Nanobody substitutions against a Sphingobacteriaceae helix-turn-helix protein

The site on this helix-turn-helix protein from Sphingobacteriaceae posed a problem of charge. Its helices and C-terminal tail were crowded with flexible lysines and arginines, interspersed with a few nonpolar, aromatic and acidic residues. A binder had to accommodate those charges while displacing the water around them. All structures and effects on binding described here were computed, and none was measured.

Target sequence: MNETYRKEMQRIALRIRKVREYKNFSQEYLATKIGISQNAYSKIELGYSKITLDRLFHIAKLLDVDTYELLASKRH

Starting nanobody: QVQLVESGGGLVQAEGSLRLSCLVSGDVSDLFLMGWYRQAPGKQREFVARIFFGGNTNYADSVRGRFTISKDNSKKTLYLQMGSLQPEDTAVYYCRLEDEDDYWGQGTQVTVSS

Folding the sequences together gives this model.
Amino acid sequence: MNETYRKEMQRIALRIRKVREYKNFSQEYLATKIGISQNAYSKIELGYSKITLDRLFHIAKLLDVDTYELLASKRH
Amino acid sequence: QVQLVESGGGLVQAEGSLRLSCLVSGDVSDLFLMGWYRQAPGKQREFVARIFFGGNTNYADSVRGRFTISKDNSKKTLYLQMGSLQPEDTAVYYCRLEDEDDYWGQGTQVTVSS
């Protein structure tokens, strides 16, 4: 994965983390709801693992935000 | 770089109203997560209100129903409409932009006299 895509994935991961924290959900809670370990979920939020589209939609639903809020891209 | 500049502070009587503005300048792609914080003399900085890219908002309990956060993406400006102001709202109010980095403004003084 080239540098540009890596940065975008890290940005999305950071947005997921911030929404989760501000809505006071634990990583364990979300991991349980999407059917993975807390450690695997943590790697998603750190940008260390790829996220599938269906998983992104599921996380957005659990966080009660529009998927677009997580995906909105940087312009340069 | 990215710069946040607050304005609209001042002296106001209790039960009065003020509108704060925060102008964002510099190389930003979107305004993912913006908010207002305040710091009264001798106290720690505390959260007041936040607004997400999509328009969802959160408020501190102490200001809910009295303050309204909003933004104008075309003007790159964040607002805080403050109503029913009380002396306890006296503080320096700071604008914050959260994205890949944290950016803070220098603050604007709000003083509510009784």
């Amino acid at each position: 994965m080239n540098e540009t895509y890596r940065k975008e994935m890290q940005r999305i991961a950071l947005r997921i983390r911030k929404v989760r924290e501000y809505k006071n959900f634990s990583q364990e809670y979300l991991a349980t709801k999407i059917g993975i370990s807390q450690n695997a979920y943590s790697k998603i939020e750190l940008g260390y693992s790829k996220i599938t589209l269906d998983r992104l939609f599921h996380i957005a639903k659990l966080l009660d935000v529009d998927t677009y809020e997580l995906l909105a891209s940087k312009r340069h | 770089q990215v710069q946040l500049v607050e304005s609209g502070g001042g002296l106001v009587q209790a039960e009065g109203s003020l509108r704060l503005s925060c102008l964002v300048s510099g190389d930003v792609s979107d305004l993912f997560l913006m908010g207002w914080y305040r710091q009264a003399p001798g106290k720690q900085r505390e959260f007041v209100a936040r607004i997400f890219f999509g328009g969802n908002t959160n408020y501190a309990d102490s200001v809910r129903g009295r303050f309204t956060i909003s933004k104008d993406n075309s003007k790159k400006t964040l607002y805080l409409q403050m109503g029913s102001l009380q002396p306890e709202d006296t503080a320096v109010y700071y604008c914050r932009l959260e994205d890949e980095d944290d950016y803070w403004g220098q603050g604007t003084q709000v003083t509510v006299s009784s």

Numbering ran sequentially along each chain, without an antibody numbering scheme. In the starting model, the binder's CDR1 loop lay against target Arg15, Tyr22 and Lys74. CDR2 met the target around Val19, Tyr22 and Tyr68, while the acidic CDR3 paired with target Arg15, Lys18 and Lys74. A script made each candidate from the best design so far.

Candidate 1. With glutamate 100 changed to aspartate in CDR3, predicted engagement of the target stayed about the same. Glutamate had rested against target Arg11 and formed a salt bridge with Lys74, whereas the shorter acid only grazed these residues and Leu14. A new contact between binder Phe32 and target Lys18 may have compensated. The substitution was not kept.

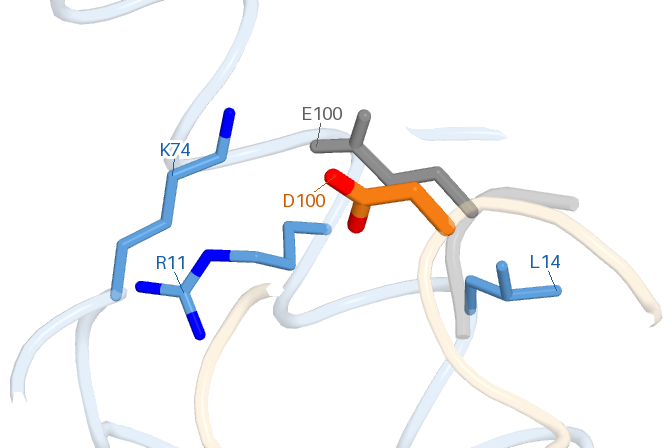
Glutamate 100 to aspartate near target Arg11, Leu14 and Lys74, with the old side chain gray, the new one orange and target residues blue. In every panel, a dashed line is a polar contact in that particular model; the description keeps to bonds found in a majority of the models.

Candidate 2. The binder carrying aspartate 30 to histidine in CDR1 was predicted to outperform the starting design. It gave up a salt bridge with target Arg15, but the histidine lay against Glu69, Ala72 and Lys74, hydrogen-bonded to the Glu69 backbone, and paired backbone to backbone with Lys74. Binder Asp27 also gained a salt bridge with target Arg75, and binder Ser29 reached target His76. Anchoring CDR1 along the tail apparently outweighed the lost ion pair. This became the best design so far.

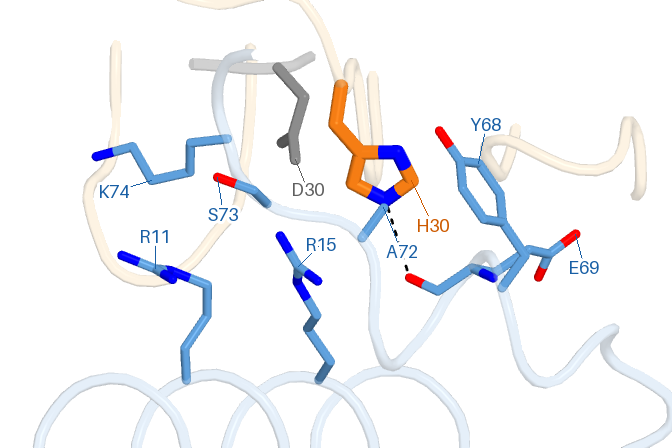
Aspartate 30 to histidine, with target residues including Arg15, Glu69, Ala72 and Lys74.

Candidate 3. When phenylalanine 53 was changed to serine in CDR2, modelled binding was essentially unchanged. The ring's packing against target Tyr68 and Glu69 gave way to a hydrogen bond with Glu69, and binder His30 and Phe32 lost their packing against that glutamate. The polar bond may have offset these losses. Phenylalanine stayed.

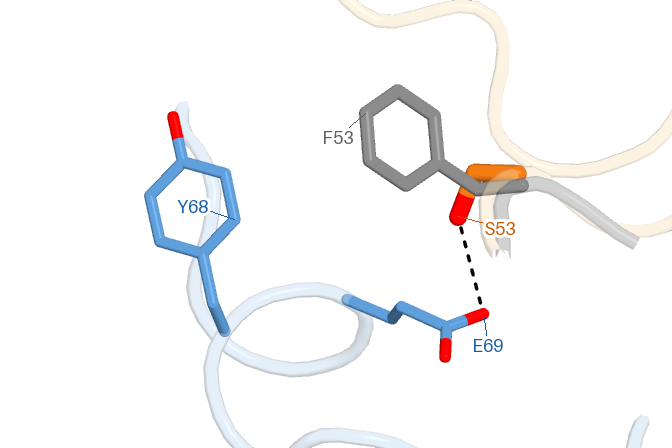
Phenylalanine 53 to serine beside target Tyr68 and Glu69.

Candidate 4. On changing glutamate 100 to proline, predicted engagement fell sharply. In the best design so far, this glutamate formed salt bridges with both target Arg11 and Lys74. The variant could not be placed reliably on the target, so its contacts were unknown. Proline removes the charge and constrains the backbone, and either could have unsettled CDR3.

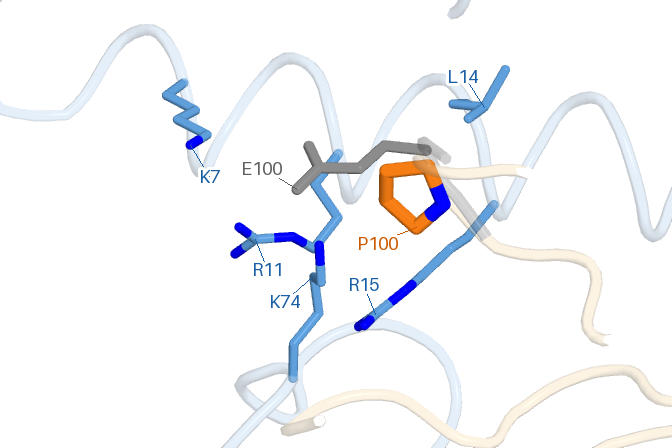
Glutamate 100 to proline, overlaid on the earlier design's pose near target Arg11, Arg15 and Lys74.

Candidate 5. The binder with glycine 54 changed to serine in CDR2 underperformed the best design so far in predicted binding. Glycine had hydrogen-bonded to target Glu69 through its backbone, and serine also bonded to Glu69, so the contacts did not explain the decline. The loop may have needed a backbone shape that glycine adopts more easily.

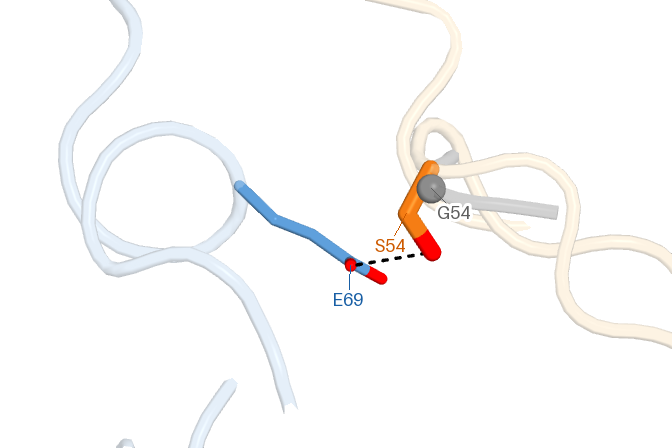
Glycine 54 to serine beside target Glu69.

Candidate 6. When serine 29 was changed to tyrosine in CDR1, computed binding weakened. Serine had hydrogen-bonded with the backbone of target Lys74 and touched His76, while tyrosine only brushed Lys74 and Arg75. Binder His30 and Glu100 lost packing and a salt bridge, respectively, with target Lys74, and binder Phe32 left target Lys18. The ring was probably too bulky for close pairing with the tail.

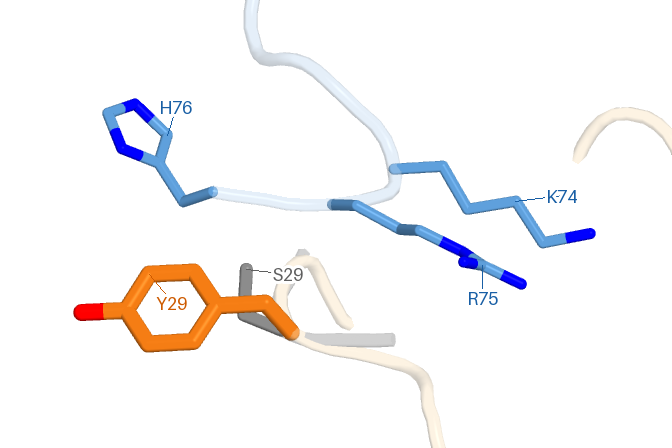
Serine 29 to tyrosine near target Lys74, Arg75 and His76.

Candidate 7. Predicted engagement waned with glutamate 98 changed to aspartate in CDR3. The salt bridge with target Lys18 and the hydrogen bond to Tyr22 both survived, but the side chain now packed against Lys18 instead of Tyr22. Binder Phe32 also lost its contact with target Lys18. Charge alone seemed insufficient here, with the reach of glutamate mattering too.

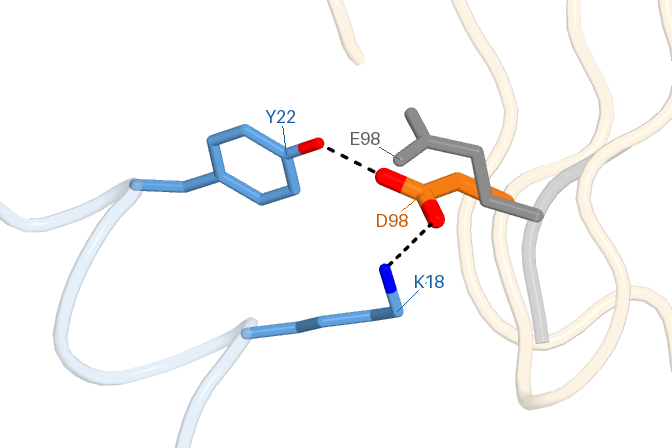
Glutamate 98 to aspartate beside target Lys18 and Tyr22.

Candidate 8. The binder carrying serine 29 to aspartate was predicted to outperform the best design so far. Aspartate preserved the backbone pairing with target Lys74 and the contact with His76, lost the other hydrogen bond to Lys74, and added packing against Arg75. No salt bridge appeared, but a small acid plausibly suited the basic tail without crowding it as tyrosine had. The substitution was carried forward with His30.

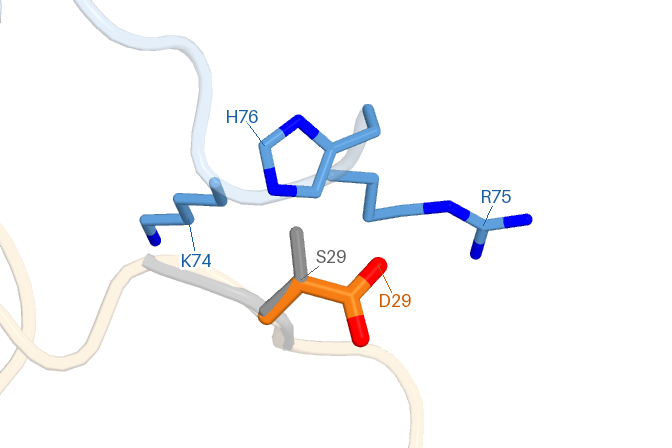
Serine 29 to aspartate near target Lys74, Arg75 and His76.

Candidate 9. When arginine 96 was changed to leucine at the base of CDR3, predicted binding weakened. Arginine had only skimmed target Tyr22, and leucine made no lasting contact. Binder Asp101, however, lost its salt bridge with target Lys74, suggesting that the arginine helped indirectly by organizing the acidic loop.

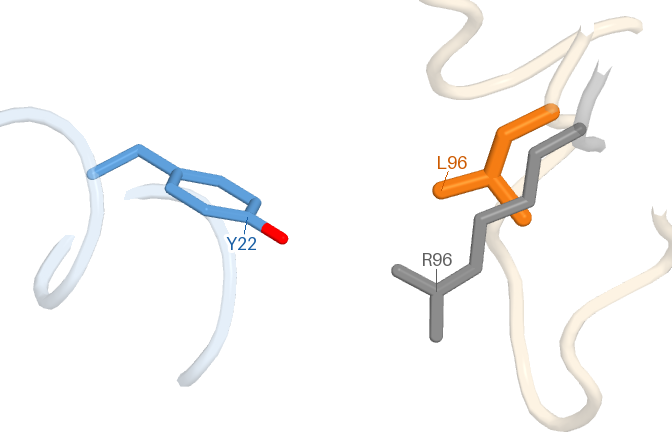
Arginine 96 to leucine near target Tyr22.

Candidate 10. With glycine 54 changed to glutamine, modelled engagement declined. Glutamine retained the backbone bond to target Glu69, packed against that residue and added a hydrogen bond to the Asp66 backbone. Meanwhile, binder His30 lost its bond to the target's Glu69 backbone. The new contacts apparently did not repay the cost of fitting a side chain here.

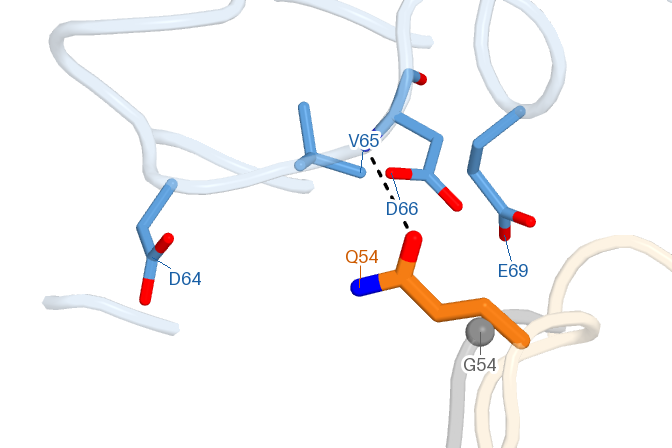
Glycine 54 to glutamine near target Asp64, Val65, Asp66 and Glu69.

Candidate 11. The binder carrying glycine 54 to tyrosine fell far below the best design so far in predicted binding. The ring lay against target Asp66, Tyr68 and Glu69, but the backbone bond from position 54 to Glu69 disappeared. Binder His30 lost its own bond to Glu69, and binder Phe53 came away from target Tyr68. All three replacements of glycine fared poorly, the bulkiest most of all, consistent with a tight fit.

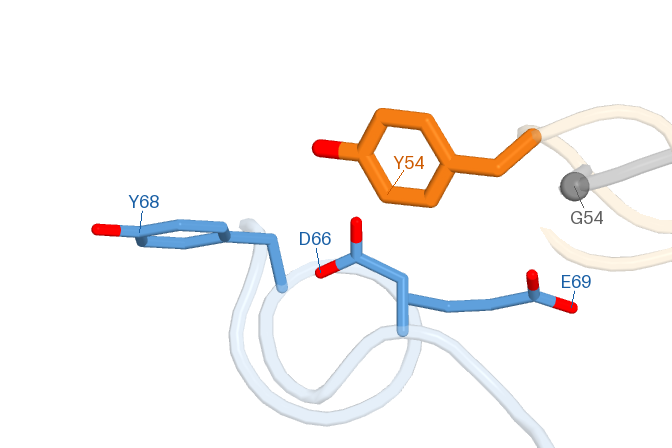
Glycine 54 to tyrosine beside target Asp66, Tyr68 and Glu69.

Candidate 12. When arginine 50 was changed to proline in CDR2, computed binding stayed essentially level. Both residues rested against target Tyr22, which suggested that this contact relied on nonpolar surface more than on charge. Arginine was retained.

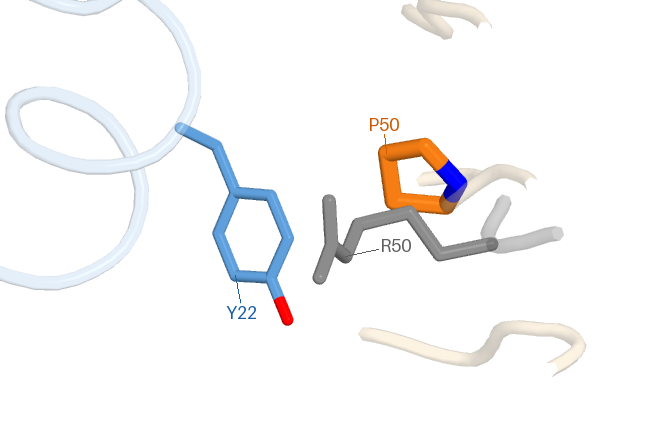
Arginine 50 to proline beside target Tyr22.

Candidate 13. Predicted engagement dropped steeply with aspartate 99 changed to isoleucine in CDR3. Aspartate had formed a salt bridge with target Arg15, and the variant yielded no trustworthy bound arrangement. A branched hydrocarbon cannot offset arginine's charge, a likely handicap since the acid at binder position 30 was already gone.

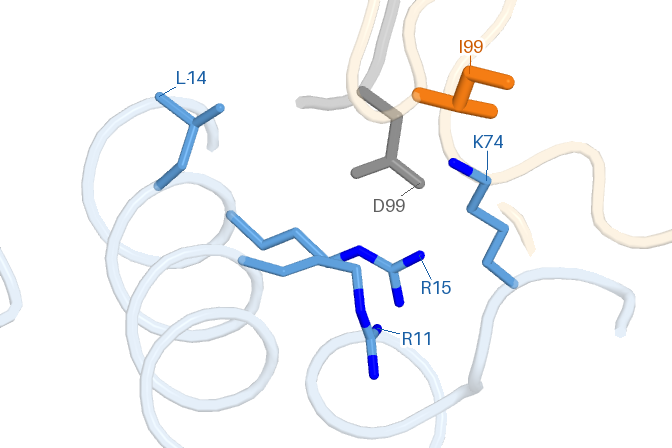
Aspartate 99 to isoleucine, with target Arg11, Leu14, Arg15 and Lys74.

Candidate 14. The binder with aspartate 27 changed to glutamate in CDR1 roughly matched the best design so far in predicted binding. Either acid lay against target Arg75 and formed a salt bridge with it, the flexible arginine presumably absorbing the difference in length. Aspartate stayed.

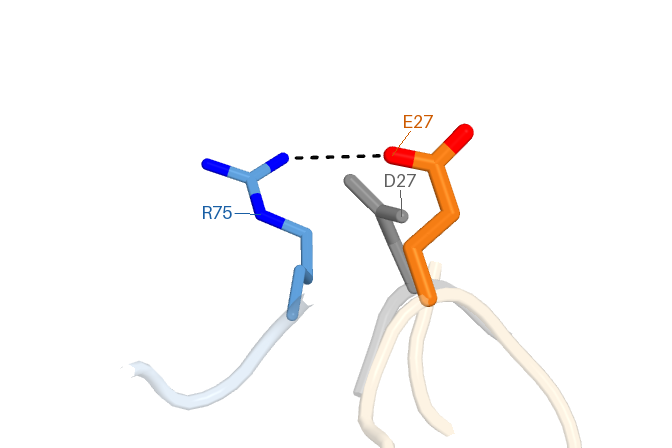
Aspartate 27 to glutamate beside target Arg75.

Candidate 15. When asparagine 56 was changed to phenylalanine in CDR2, predicted binding improved greatly. Asparagine had hardly reached target Lys23 and Asp64, whereas the ring settled against Lys23, whose hydrocarbon stem and charged tip both suit an aromatic face. Binder Phe52 gained contact with target Lys18, and binder Asn58 hydrogen-bonded to the target's Tyr22 backbone, although binder Glu98 lost its bond to Tyr22. CDR2 appeared to be seated more fully, and this became the best design so far.

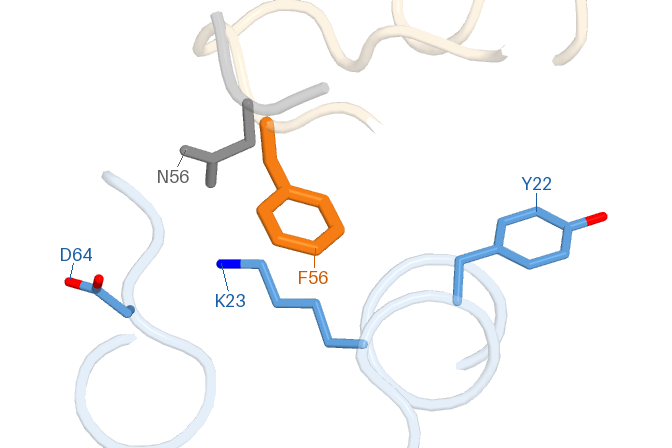
Asparagine 56 to phenylalanine near target Tyr22, Lys23 and Asp64.

Candidate 16. With phenylalanine 53 changed to threonine, computed engagement waned. Threonine touched target Glu69 but not Tyr68, and binder Phe32 lost contact with target Glu69. Serine had also given up Tyr68, without penalty in an earlier design, so the ring's absence was not a sufficient explanation. Threonine is branched, and it lacked serine's hydrogen bond to Glu69.

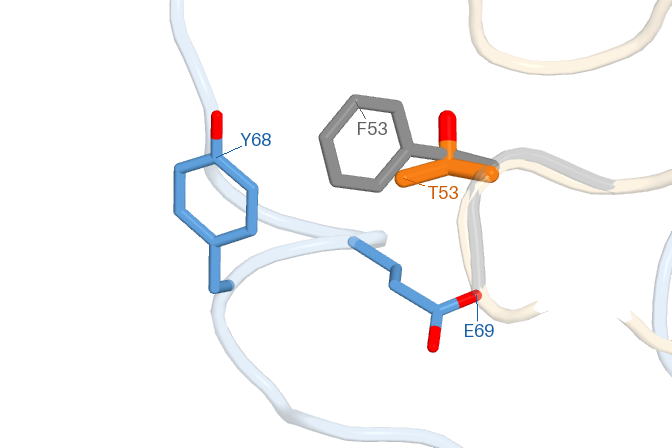
Phenylalanine 53 to threonine beside target Tyr68 and Glu69.

Candidate 17. The binder carrying phenylalanine 56 to aspartate was predicted to underperform the best design so far. Aspartate formed a salt bridge with target Lys23 but sat close to the like-charged Asp64. Binder Phe52 traded target Lys18 for Lys23, and binder Glu98 regained its contacts with target Tyr22, while binder Asn58 lost its bond there. Repulsion and the missing ring probably outweighed the ion pair.

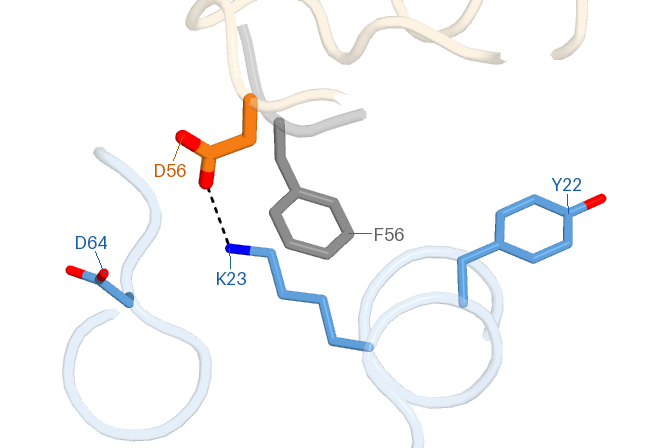
Phenylalanine 56 to aspartate near target Tyr22, Lys23 and Asp64.

Candidate 18. When phenylalanine 53 was changed to isoleucine, modelled binding weakened severely. Isoleucine kept only the contact with target Glu69, and the losses spread: binder Asp29, Phe32 and Asn58 gave up interactions with target His76, Glu69 and Tyr22, respectively. Like threonine, isoleucine branches next to the backbone, which may have shifted how the loops sat.

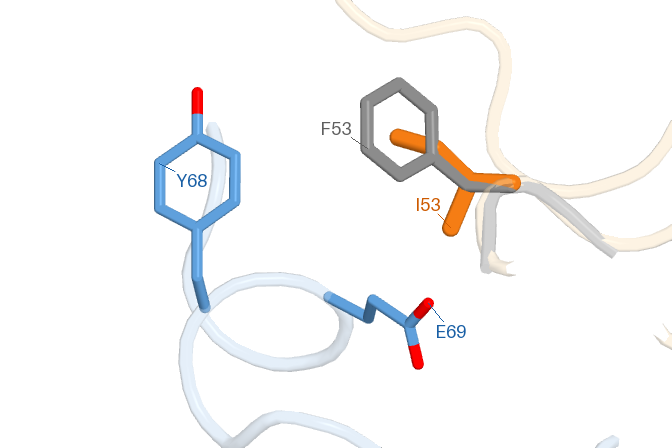
Phenylalanine 53 to isoleucine beside target Tyr68 and Glu69.

Candidate 19. Predicted engagement fell sharply with phenylalanine 56 changed to leucine. Leucine still lay against target Lys23, and binder Asp99 gained contact with target Arg11, but binder Asn58 lost its bond to the target's Tyr22 backbone. These changes did not fully explain so large a drop. Of the residues tried at position 56, only phenylalanine supported that bond, hinting that a flat ring mattered beyond hydrophobicity.

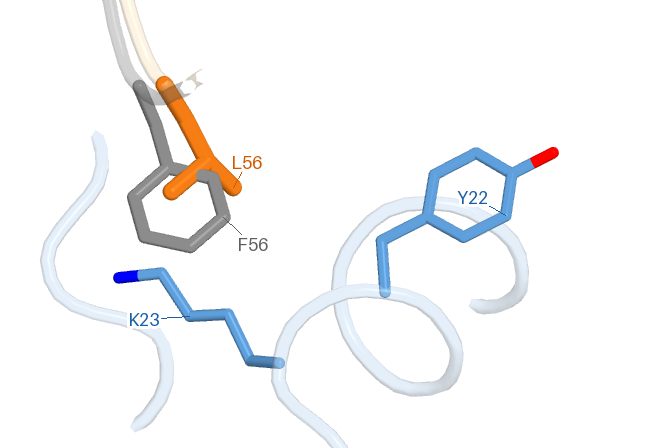
Phenylalanine 56 to leucine near target Tyr22 and Lys23.

The best design overall was candidate 15, which combined serine 29 to aspartate, aspartate 30 to histidine and asparagine 56 to phenylalanine. Its interface was modelled with confidence, and its predicted binding was far better than that of the starting nanobody.

Final sequence: QVQLVESGGGLVQAEGSLRLSCLVSGDVDHLFLMGWYRQAPGKQREFVARIFFGGFTNYADSVRGRFTISKDNSKKTLYLQMGSLQPEDTAVYYCRLEDEDDYWGQGTQVTVSS

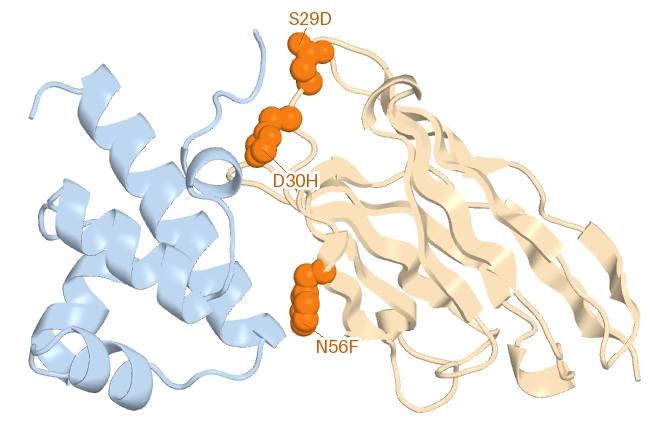
The final complex, with the target pale blue, the binder pale orange and side chains differing from the start as orange spheres.

The predictions favored a binder that met this target in three ways. Along the target's tail, they favored an acid of either length at binder position 27 facing Arg75, a small acid at 29, and histidine at 30, with the loop backbone paired to Lys74. Against the basic helix, they favored an acidic CDR3, with Glu98 at target Lys18, Asp99 at Arg15 and an acid at 100 near Arg11 and Lys74, apparently supported by binder Arg96. In CDR2, they favored an aromatic ring at 56 against target Lys23, phenylalanine at 53 (though serine was tolerated) and glycine at 54 beside target Glu69. Binder Phe32, Leu33 and Phe52, never varied, covered the surface around target Val19 and Tyr22.

The predictions disfavored any side chain tried at binder position 54, bulk at 29, threonine or isoleucine at 53, aspartate or leucine at 56, a shorter acid at 98, and nonpolar replacements at 96, 99 and 100. A new salt bridge or hydrogen bond was no guarantee of a predicted gain, particularly when neighboring contacts were lost.